# Reshaping a minibinder against a DUF1878 protein

A tyrosine stands among aspartates and glutamates on the helical face of this target, a DUF1878 domain-containing protein from the Terrabacteria group. Its ring offers a flat surface amid negative charge.

Target sequence: MEKKIEDYIYELEQLIERADKENDKYLFQDPAYEIMEEIEELDNAFEFVEPIFLLIERSPDIDFGGPGPFGSFLETFYHNGYEDILVKSLQRKPKEYTIHLLERLCNDESNPKRKEYYTLLDSLEH

Starting binder, 88 residues: MKGIYSLVTQNAPRMKELIEEVRRTSRLSEEEAEAIDRLVELLDELIEAIAAGASPRELHRIRYEIFEILGNNRRIVRAAKAALEAAQ

The predicted pose of the binder on its target:
């Protein structure tokens, strides 16, 4: 219990920077899956959701995966607050990856907000 | 803390045993059954690549493909975690 949210975010940020500098997505994606699994097991895992979106917003556009280590973690909070935080991130600063996450929401035919997400997606692409 | 993604990295044969147990003990959709088949194939590839001394980049590539399937199939991950806990 000695690592803080900022320590985990710093590790992830360093992996992103290395993957970008070396143009090698595996330098982020492989170790990030293990880091996100560790975070998921924490009692305060949900507190990482917004810091992860903020990290994506300030990071270069690397290939984060589909869904990748971030998406596979974030989507565990589907119907439990994830969607609202994603929408706020897109309103602050749309990124290629967070637009991809919105597209994944639009693929859920059973989501009662599906039309709202399509409207947002359309506005971001124009 | 020992998890499913860490087990892929540290003990691929054990991970394969867990995935095969999930196949035998869980009621899976057609898509999930296909994911299981692909996971077993990739875990075999990883085991062989480790034994052959494959490059770090090749090992990362194989592990990433495994991780992406797991990330897209959270029900399989939960079943594998349950199987791991029951065995310990």
């Amino acid at each position: 219990m000695e690592k803080k949210i900022e320590d985990y975010i710093y590790e992830l940020e360093q992996l992103i920077e290395r993957a970008d500098k070396e143009n090698d997505k595996y330098l982020f994606q492989d170790p990030a899956y293990e880091i996100m699994e560790e975070i998921e097991e924490l009692d305060n895992a949900f507190e990482f959701v917004e810091p992860i979106f903020l990290l994506i917003e300030r990071s270069p556009d690397i290939d984060f995966g589909g869904p990748g280590p971030f998406g596979s973690f974030l989507e565990t909070f589907y119907h439990n607050g994830y969607e609202d935080i994603l929408v706020k991130s897109l309103q602050r600063k749309p990124k290629e990856y967070t637009i991809h996450l919105l597209e994944r929401l639009c693929n859920d035919e059973s989501n009662p907000k599906r039309k709202e997400y399509y409207t947002l997606l359309d506005s971001l692409e124009h | 803390m020992k998890g499913i993604y860490s087990l892929v990295t540290q003990n691929a044969p054990r991970m394969k045993e867990l995935i095969e147990e999930v196949r035998r003990t869980s009621r899976l959709s057609e898509e999930e059954a296909e994911a299981i088949d692909r996971l077993v194939e990739l875990l075999d590839e990883l085991i062989e690549a480790i034994a052959a001394g494959a490059s770090p980049r090749e090992l990362h590539r194989i592990r990433y493909e495994i991780f992406e399937i797991l990330g897209n199939n959270r029900r399989i991950v939960r079943a594998a975690k349950a199987a791991l806990e029951a065995a310990q």

At the start, binder helix 1 met target Y33, E34 and E37. Helix 4 ran past target D24, Y26, Q29, D30 and Y33 toward a glycine-rich loop and R104, while helix 5 reached target E40, E41 and T76. Each round made replacements in the current lead, the best binder so far. All structures and outcomes here were computed, and none was confirmed by experiment.

## Round 1: E to S at position 31

Serine replaced binder E31, a helix 3 residue with no lasting target contact. The change was predicted to be neutral and was not kept. Serine also stayed clear of the target, which probably explains the result.

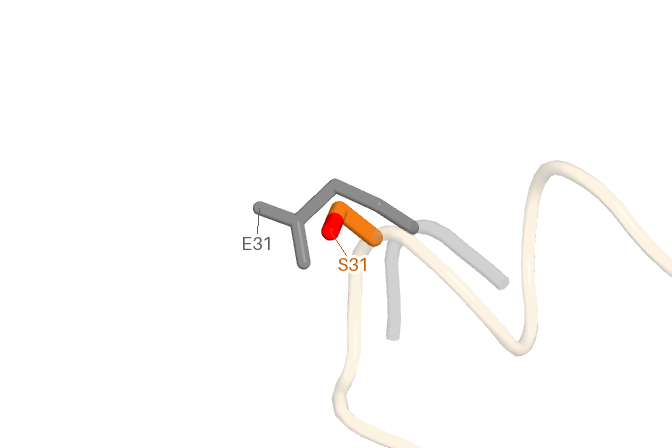
E to S at position 31, old side chain gray and new orange; target residues, blue in close-ups, are too distant to appear. Here and below, any dashes link polar atoms that lie close in one sampled model; the text goes by what most predictions agree on, which may be fewer bonds.

## Round 2: S to Q at position 6

Binder S6, in helix 1, hydrogen-bonded to target E37 through its backbone. Glutamine there ranked about the same, leaving the current lead in place. It only grazed target E34 and E37, so its extra length apparently added nothing useful.

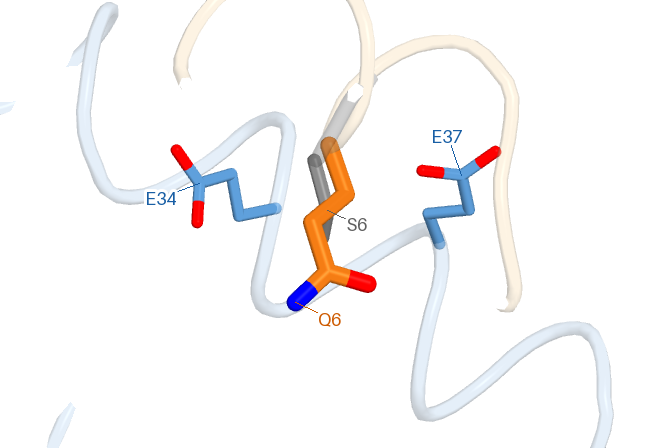
S to Q at position 6, beside target E34 and E37.

## Round 3: R to Y at position 61

Tyrosine replaced binder R61, which brushed target Y26 from helix 4. Predicted binding was essentially unchanged, and arginine stayed. The new ring packed against Y26, and binder S6 gained a hydrogen bond to target E37, showing that added contacts need not improve a ranking.

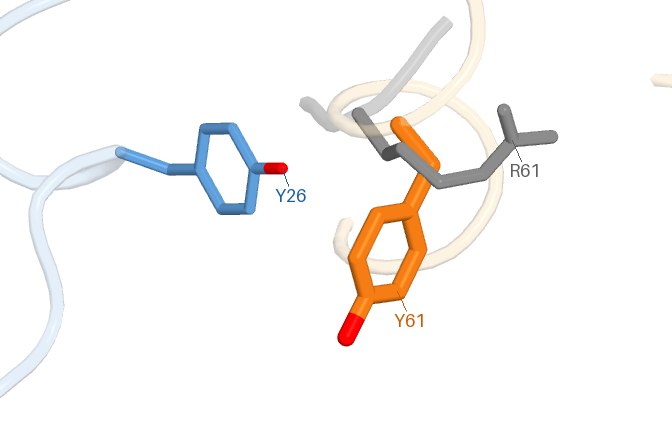
R to Y at position 61, beside target Y26.

## Round 4: S to T at position 6

Binder S6, with its backbone bond to target E37, became threonine. The modelled interaction got stronger, making this the current lead.

T6 kept that bond, added a side-chain hydrogen bond to E37 and packed against target E34. The backbone of binder G71 also bonded to target R104. Threonine's extra methyl group may both supply packing and orient its hydroxyl toward the carboxylate.

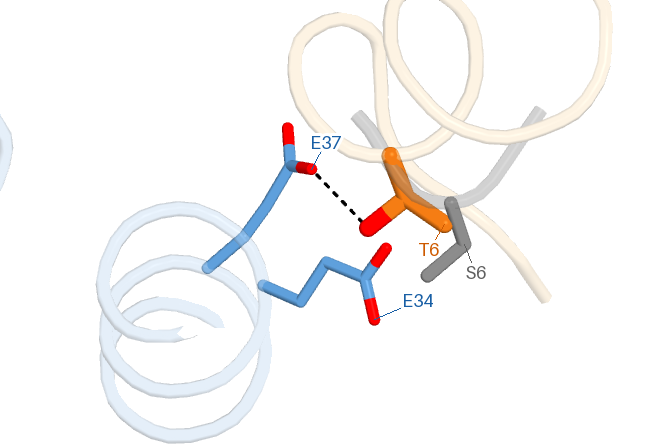
S to T at position 6, with target E34 and E37.

## Round 5: F to L at position 67

Leucine replaced binder F67, whose ring rested against target Y33 from helix 4. This was predicted to destabilize the complex severely and was dropped. The binder could no longer be placed reliably. A short, branched side chain probably covers the tyrosine poorly.

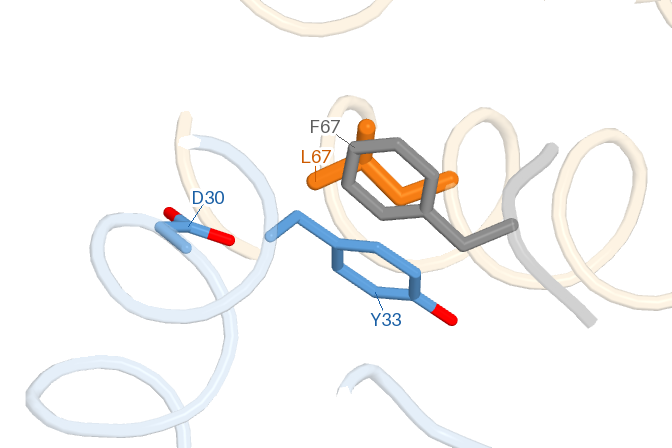
F to L at position 67, with target D30 and Y33.

## Round 6: I to L at position 4, H to Y at 60, R to E at 74, K to E at 81

Before these replacements, binder I4 made a backbone bond to target E37, and binder H60 packed against target Y26 and D30, hydrogen-bonding to the latter. In binder helix 5, R74 grazed target E75 and Y78, and K81 paired with target E40.

The variant ranked far worse and was discarded. It docked differently, with Y60 at target Y10, E13 and R58, E74 against target R92, and L4 and E81 disengaged. Turning two positive charges negative may have disfavored the original acidic site, though no replacement was isolated.

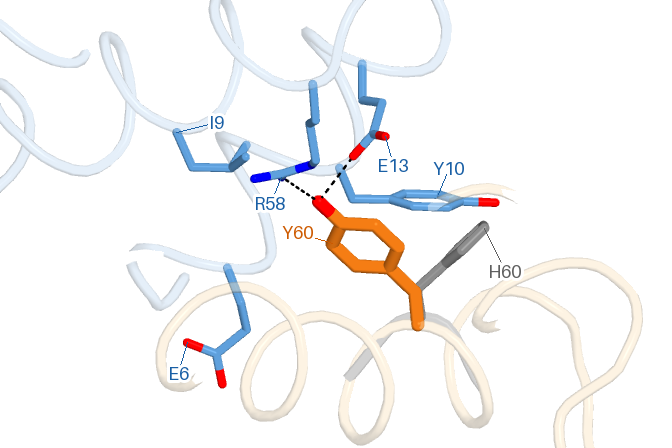
H to Y at position 60, with target Y10, E13 and R58, the old binder overlaid on the new pose.

## Round 7: T to Q at position 6, H to R at 60

Glutamine replaced binder T6, the partner of target E34 and E37, and arginine replaced H60 beside target Y26 and D30. Predicted binding was much weaker, so neither was kept.

R60 formed a salt bridge with target D24 and packed against Y26, L27 and D30, but Q6 only skimmed the glutamates. Binder E68 and N72 gained contacts while G71 lost its bond. Losing threonine's interactions plausibly contributed, although arginine's share is unknown.

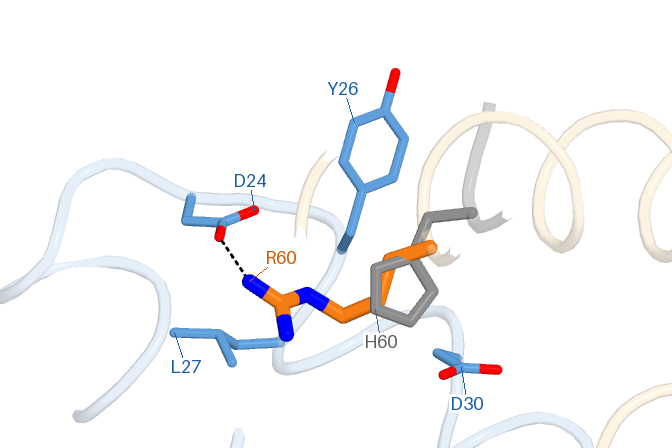
H to R at position 60, with target D24, Y26, L27 and D30.

## Round 8: G to V at position 3, T to D at 9, H to R at 60, E to Q at 68

Binder G3, in a loop, and E68, in helix 4, lightly touched target E37 and G66 respectively. Binder T9 hydrogen-bonded to target E34, and H60 to target D30. The set was predicted to be strongly deleterious and was abandoned. No dependable pose emerged; repulsion between the new aspartate and target E34 is one possible cause.

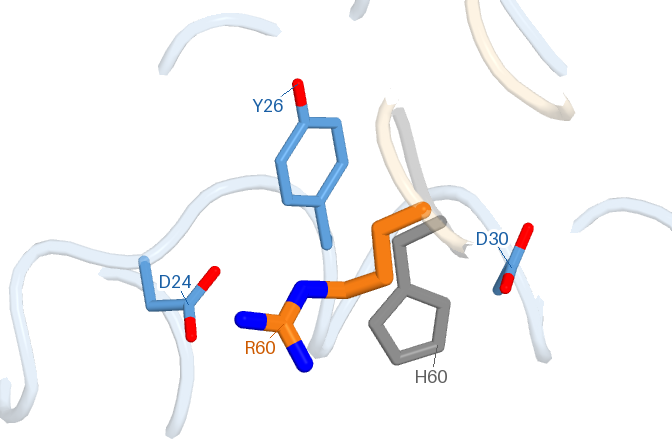
H to R at position 60, overlaid on the earlier pose with target D24, Y26 and D30.

## Round 9: G to P at position 3, Y to Q at 5, R to K at 61, N to D at 72

Binder Y5 packed against target Y33 and E37, and binder N72 hydrogen-bonded to target R104. G3 and R61 made only glancing contacts. The combination ranked far below the current lead and gave no trustworthy pose. Removing the ring from helix 1 may have mattered, but the effects cannot be separated.

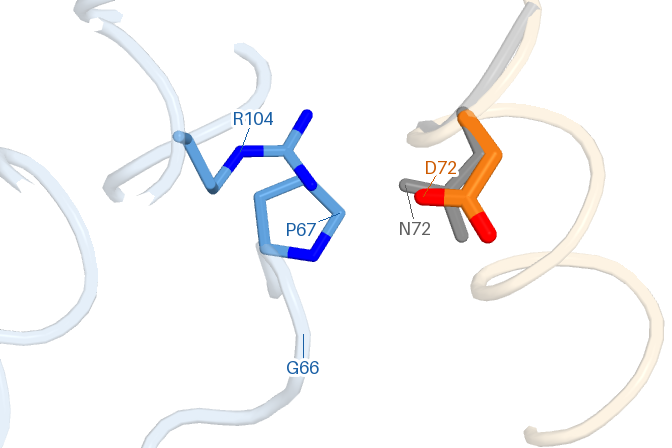
N to D at position 72, overlaid on the earlier pose with target G66, P67 and R104.

## Round 10: T to K at position 9, F to R at 67

Lysine replaced binder T9, which bonded to target E34 from helix 1, and arginine replaced F67 against target Y33. Together they were predicted to stabilize the complex, and both entered the current lead.

K9 formed salt bridges with target D30 and E34, while R67 paired with D30 and still packed against Y33. Binder Y5 gained contact with target S72, and E68 and N72 with target G66, though H60 lost its hydrogen bond. Unlike leucine, arginine may be long and flat enough to cover the tyrosine while adding complementary charge. The credit belongs to the pair.

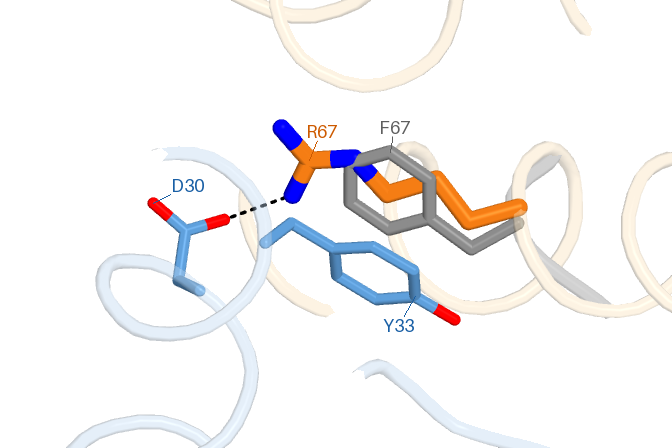
F to R at position 67, with target D30 and Y33.

## Round 11: G to I at position 3, T to Q at 6

Binder G3 grazed target E37, while T6 engaged both E34 and E37. With isoleucine and glutamine in their places, the modelled interaction got much weaker, and the current lead stood. Placement became uncertain. Threonine's hydroxyl was gone, and isoleucine may also have crowded the loop.

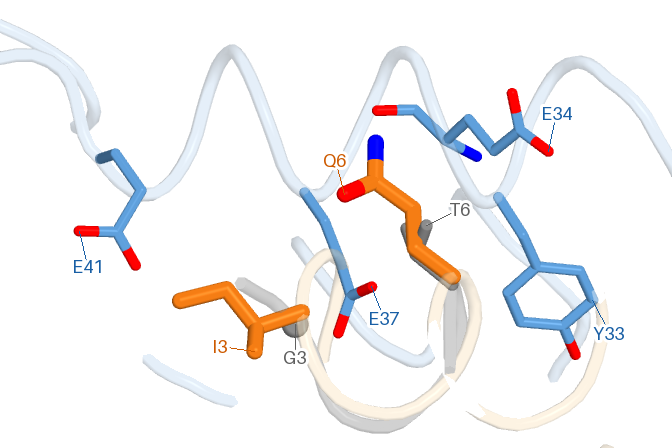
G to I at position 3 and T to Q at 6, overlaid on the earlier pose near target E34 and E37.

## Round 12: K to N at position 9

Asparagine replaced binder K9, which bridged target D30 and E34. Predicted binding was far weaker, so lysine remained.

N9 hydrogen-bonded to E34 and the D30 backbone, and binder Q10 and H60 gained hydrogen bonds too. However, lysine's salt bridges vanished, as did binder R63's bridge to D30 and E68's contacts with target G66. Neutral hydrogen bonds apparently could not substitute for charge here.

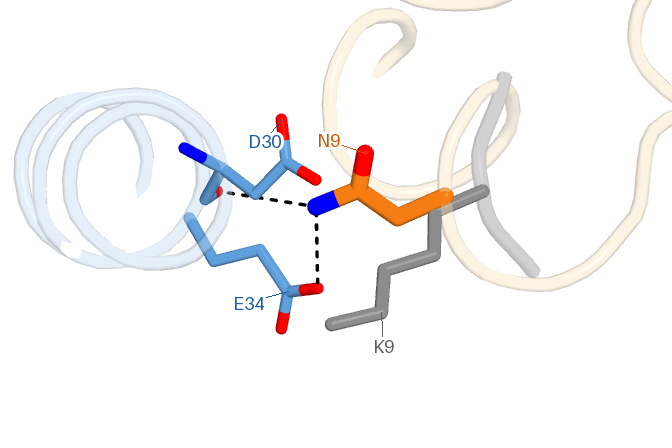
K to N at position 9, with target D30 and E34.

## Round 13: R to I at position 57

Binder R57, in helix 4, paired with target D24 and lay against Y26. Isoleucine there was predicted to be highly deleterious and was rejected. It made no persistent target contact, presumably lacking both the reach and the charge.

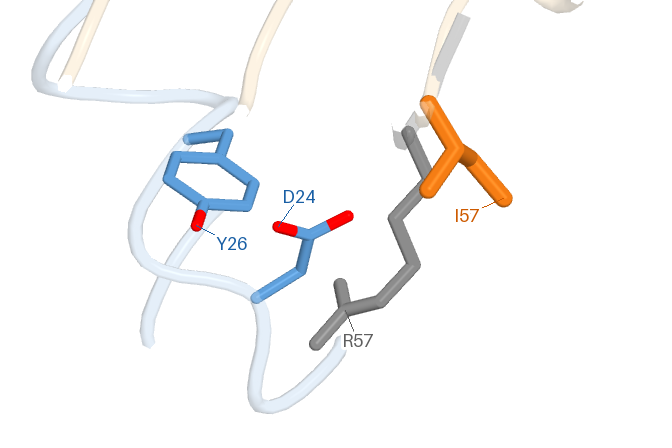
R to I at position 57, with target D24 and Y26.

## Round 14: T to S at position 6, R to Y at 67

Serine replaced binder T6 at target E34 and E37, and tyrosine replaced R67 at target D30 and Y33. The pair ranked much worse and was set aside.

S6 bonded to E34 but no longer to E37. Y67 packed against D30 and Y33, trading the salt bridge for a hydrogen bond, and helix 5 contacts shifted. Either lost interaction could have contributed.

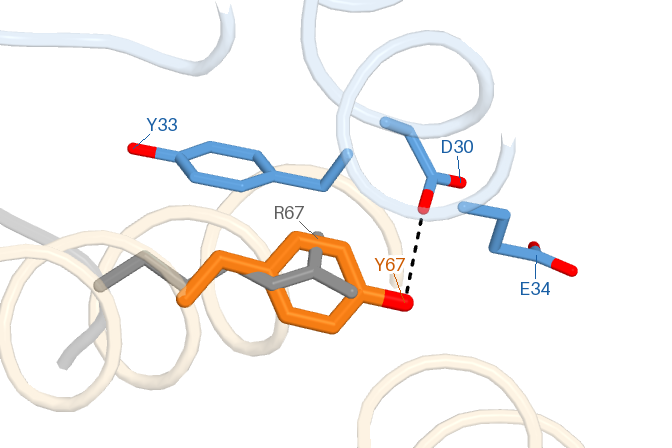
R to Y at position 67, with target D30, Y33 and E34.

## Round 15: Y to K at position 5, T to K at 6, R to H at 74, K to N at 81

Between them, binder Y5 and T6 contacted target Y33, E34, E37 and S72. Binder R74 met target S72 and T76, and K81 paired with target E40. Replacing them was predicted to destabilize the complex greatly, and nothing was kept. No reliable pose remained, suggesting that lysines near acids could not offset the contacts removed.

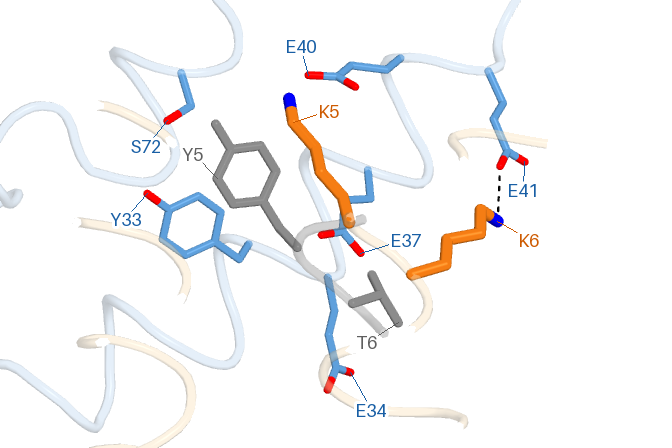
Y to K at position 5 and T to K at 6, near target Y33, E34 and E37.

## Round 16: Y to A at position 5, R to M at 61, R to W at 67, E to D at 68

Binder Y5 and R67 both leaned on target Y33, with R67 also bridging to D30. Binder R61 brushed target Y26, and E68 bonded to target G66. The modelled interaction weakened sharply, and the variant was dropped. Its pose was unresolved, though disturbing both partners of Y33 is a plausible cause.

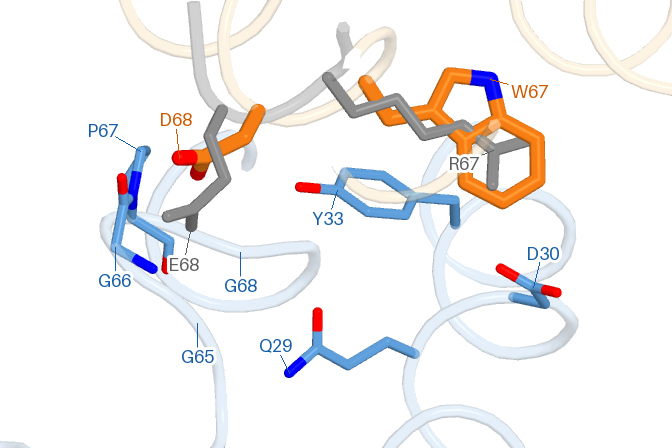
R to W at position 67 and E to D at 68, near target D30, Y33 and G66.

## Round 17: I to H at position 4, T to R at 6, N to D at 72, R to N at 74

Binder I4 and T6 hydrogen-bonded to target E37, N72 to target G66 and R104, and R74 to target S72. The variant ranked far worse than the current lead. Without a credible pose, contacts could not identify which replacement mattered.

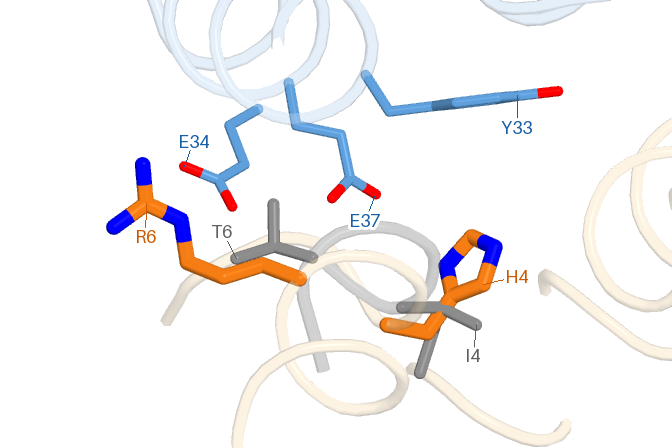
I to H at position 4 and T to R at 6, overlaid on the earlier pose with target Y33, E34 and E37.

## Round 18: K to P at position 2, R to E at 27, V to I at 40, H to Q at 60

Binder K2 and R27, in loops, and V40, in helix 3, had no lasting target contacts; H60 rested against target Y26 and D30. The set was predicted to be beneficial and became the current lead. Q60 packed against the same residues, and the others stayed off the interface, so these contacts do not explain the gain.

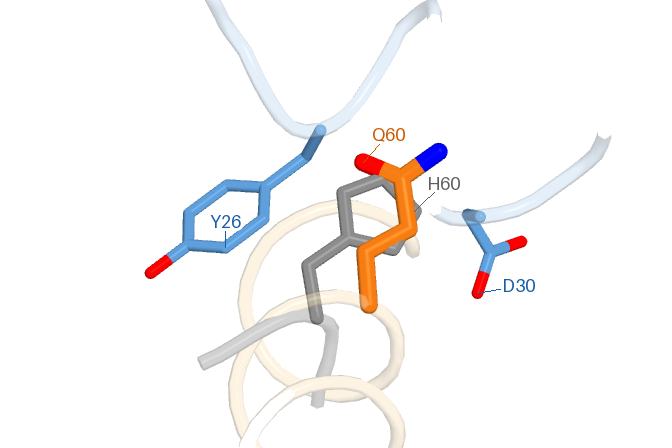
H to Q at position 60, with target Y26 and D30.

## Round 19: T to N at position 6, Q to K at 60, R to M at 67, G to I at 71

Binder T6 engaged target E34 and E37, Q60 met target Y26 and D30, and R67 spanned target D30, Y33 and E34. Binder G71 grazed target P67, S72 and R104. Predicted binding was much weaker, and the set was discarded.

The binder shifted: N6 lost contact, K60 skimmed target N23, M67 met target Y26 and D30, and I71 met target Y26, Q29 and Y33. Lost polar anchors and added bulk may together have displaced it.

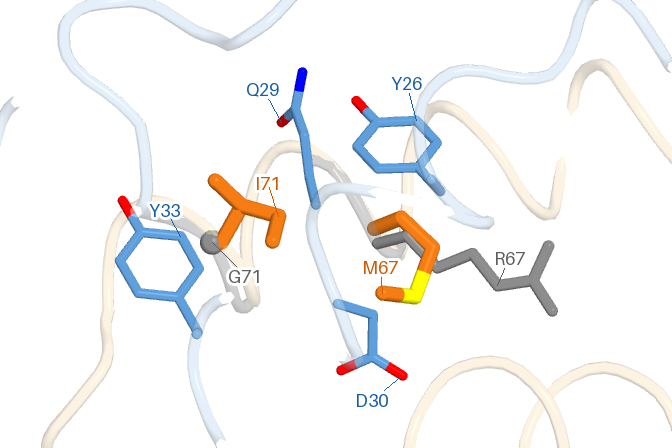
R to M at position 67 and G to I at 71, with target Y26, Q29, D30 and Y33, the old binder overlaid on the new pose.

## The resulting design and its interface

The best design came from round 18 and ranked far better than the start. It carried T6, K9 and R67, along with P2, E27, I40 and Q60.

Final sequence: MPGIYTLVKQNAPRMKELIEEVRRTSELSEEEAEAIDRLIELLDELIEAIAAGASPRELQRIRYEIREILGNNRRIVRAAKAALEAAQ

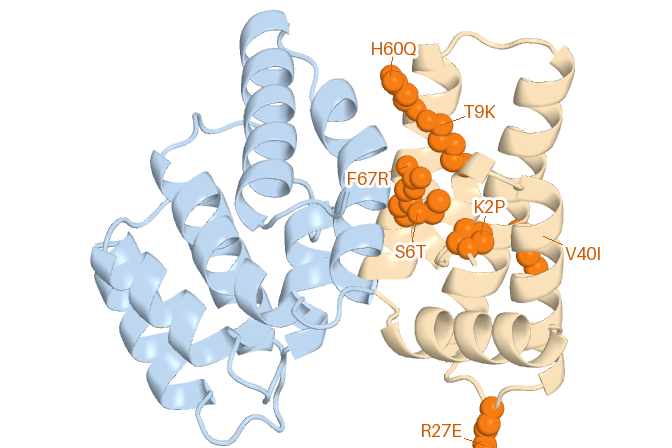
The final complex, target pale blue and binder pale orange, with side chains changed from the start as orange spheres.

The predictions favor long, positive side chains facing target D30 and E34, supplied by binder K9, R63 and R67, with position 67 also covering target Y33. At target E37, they favor backbone bonds from binder positions 4 to 6, with threonine at 6. Binder Y5 added aromatic packing, though it was never replaced alone.

Around target Y26, the preferred design used binder R57, Q60, R61 and Y64. Arginine far outranked isoleucine at 57, even though its salt bridge was absent from the final model, whereas 61 tolerated tyrosine. Polar E68 and N72 bonded to the target's glycine-rich loop, and binder K81 paired with target E41.

The predictions argue against asparagine at 9 and shorter, branched hydrophobic residues at 57 or 67. Less directly, since these changes came in combinations, they discourage giving up threonine at 6 or pointing new acidic side chains at the target's carboxylates.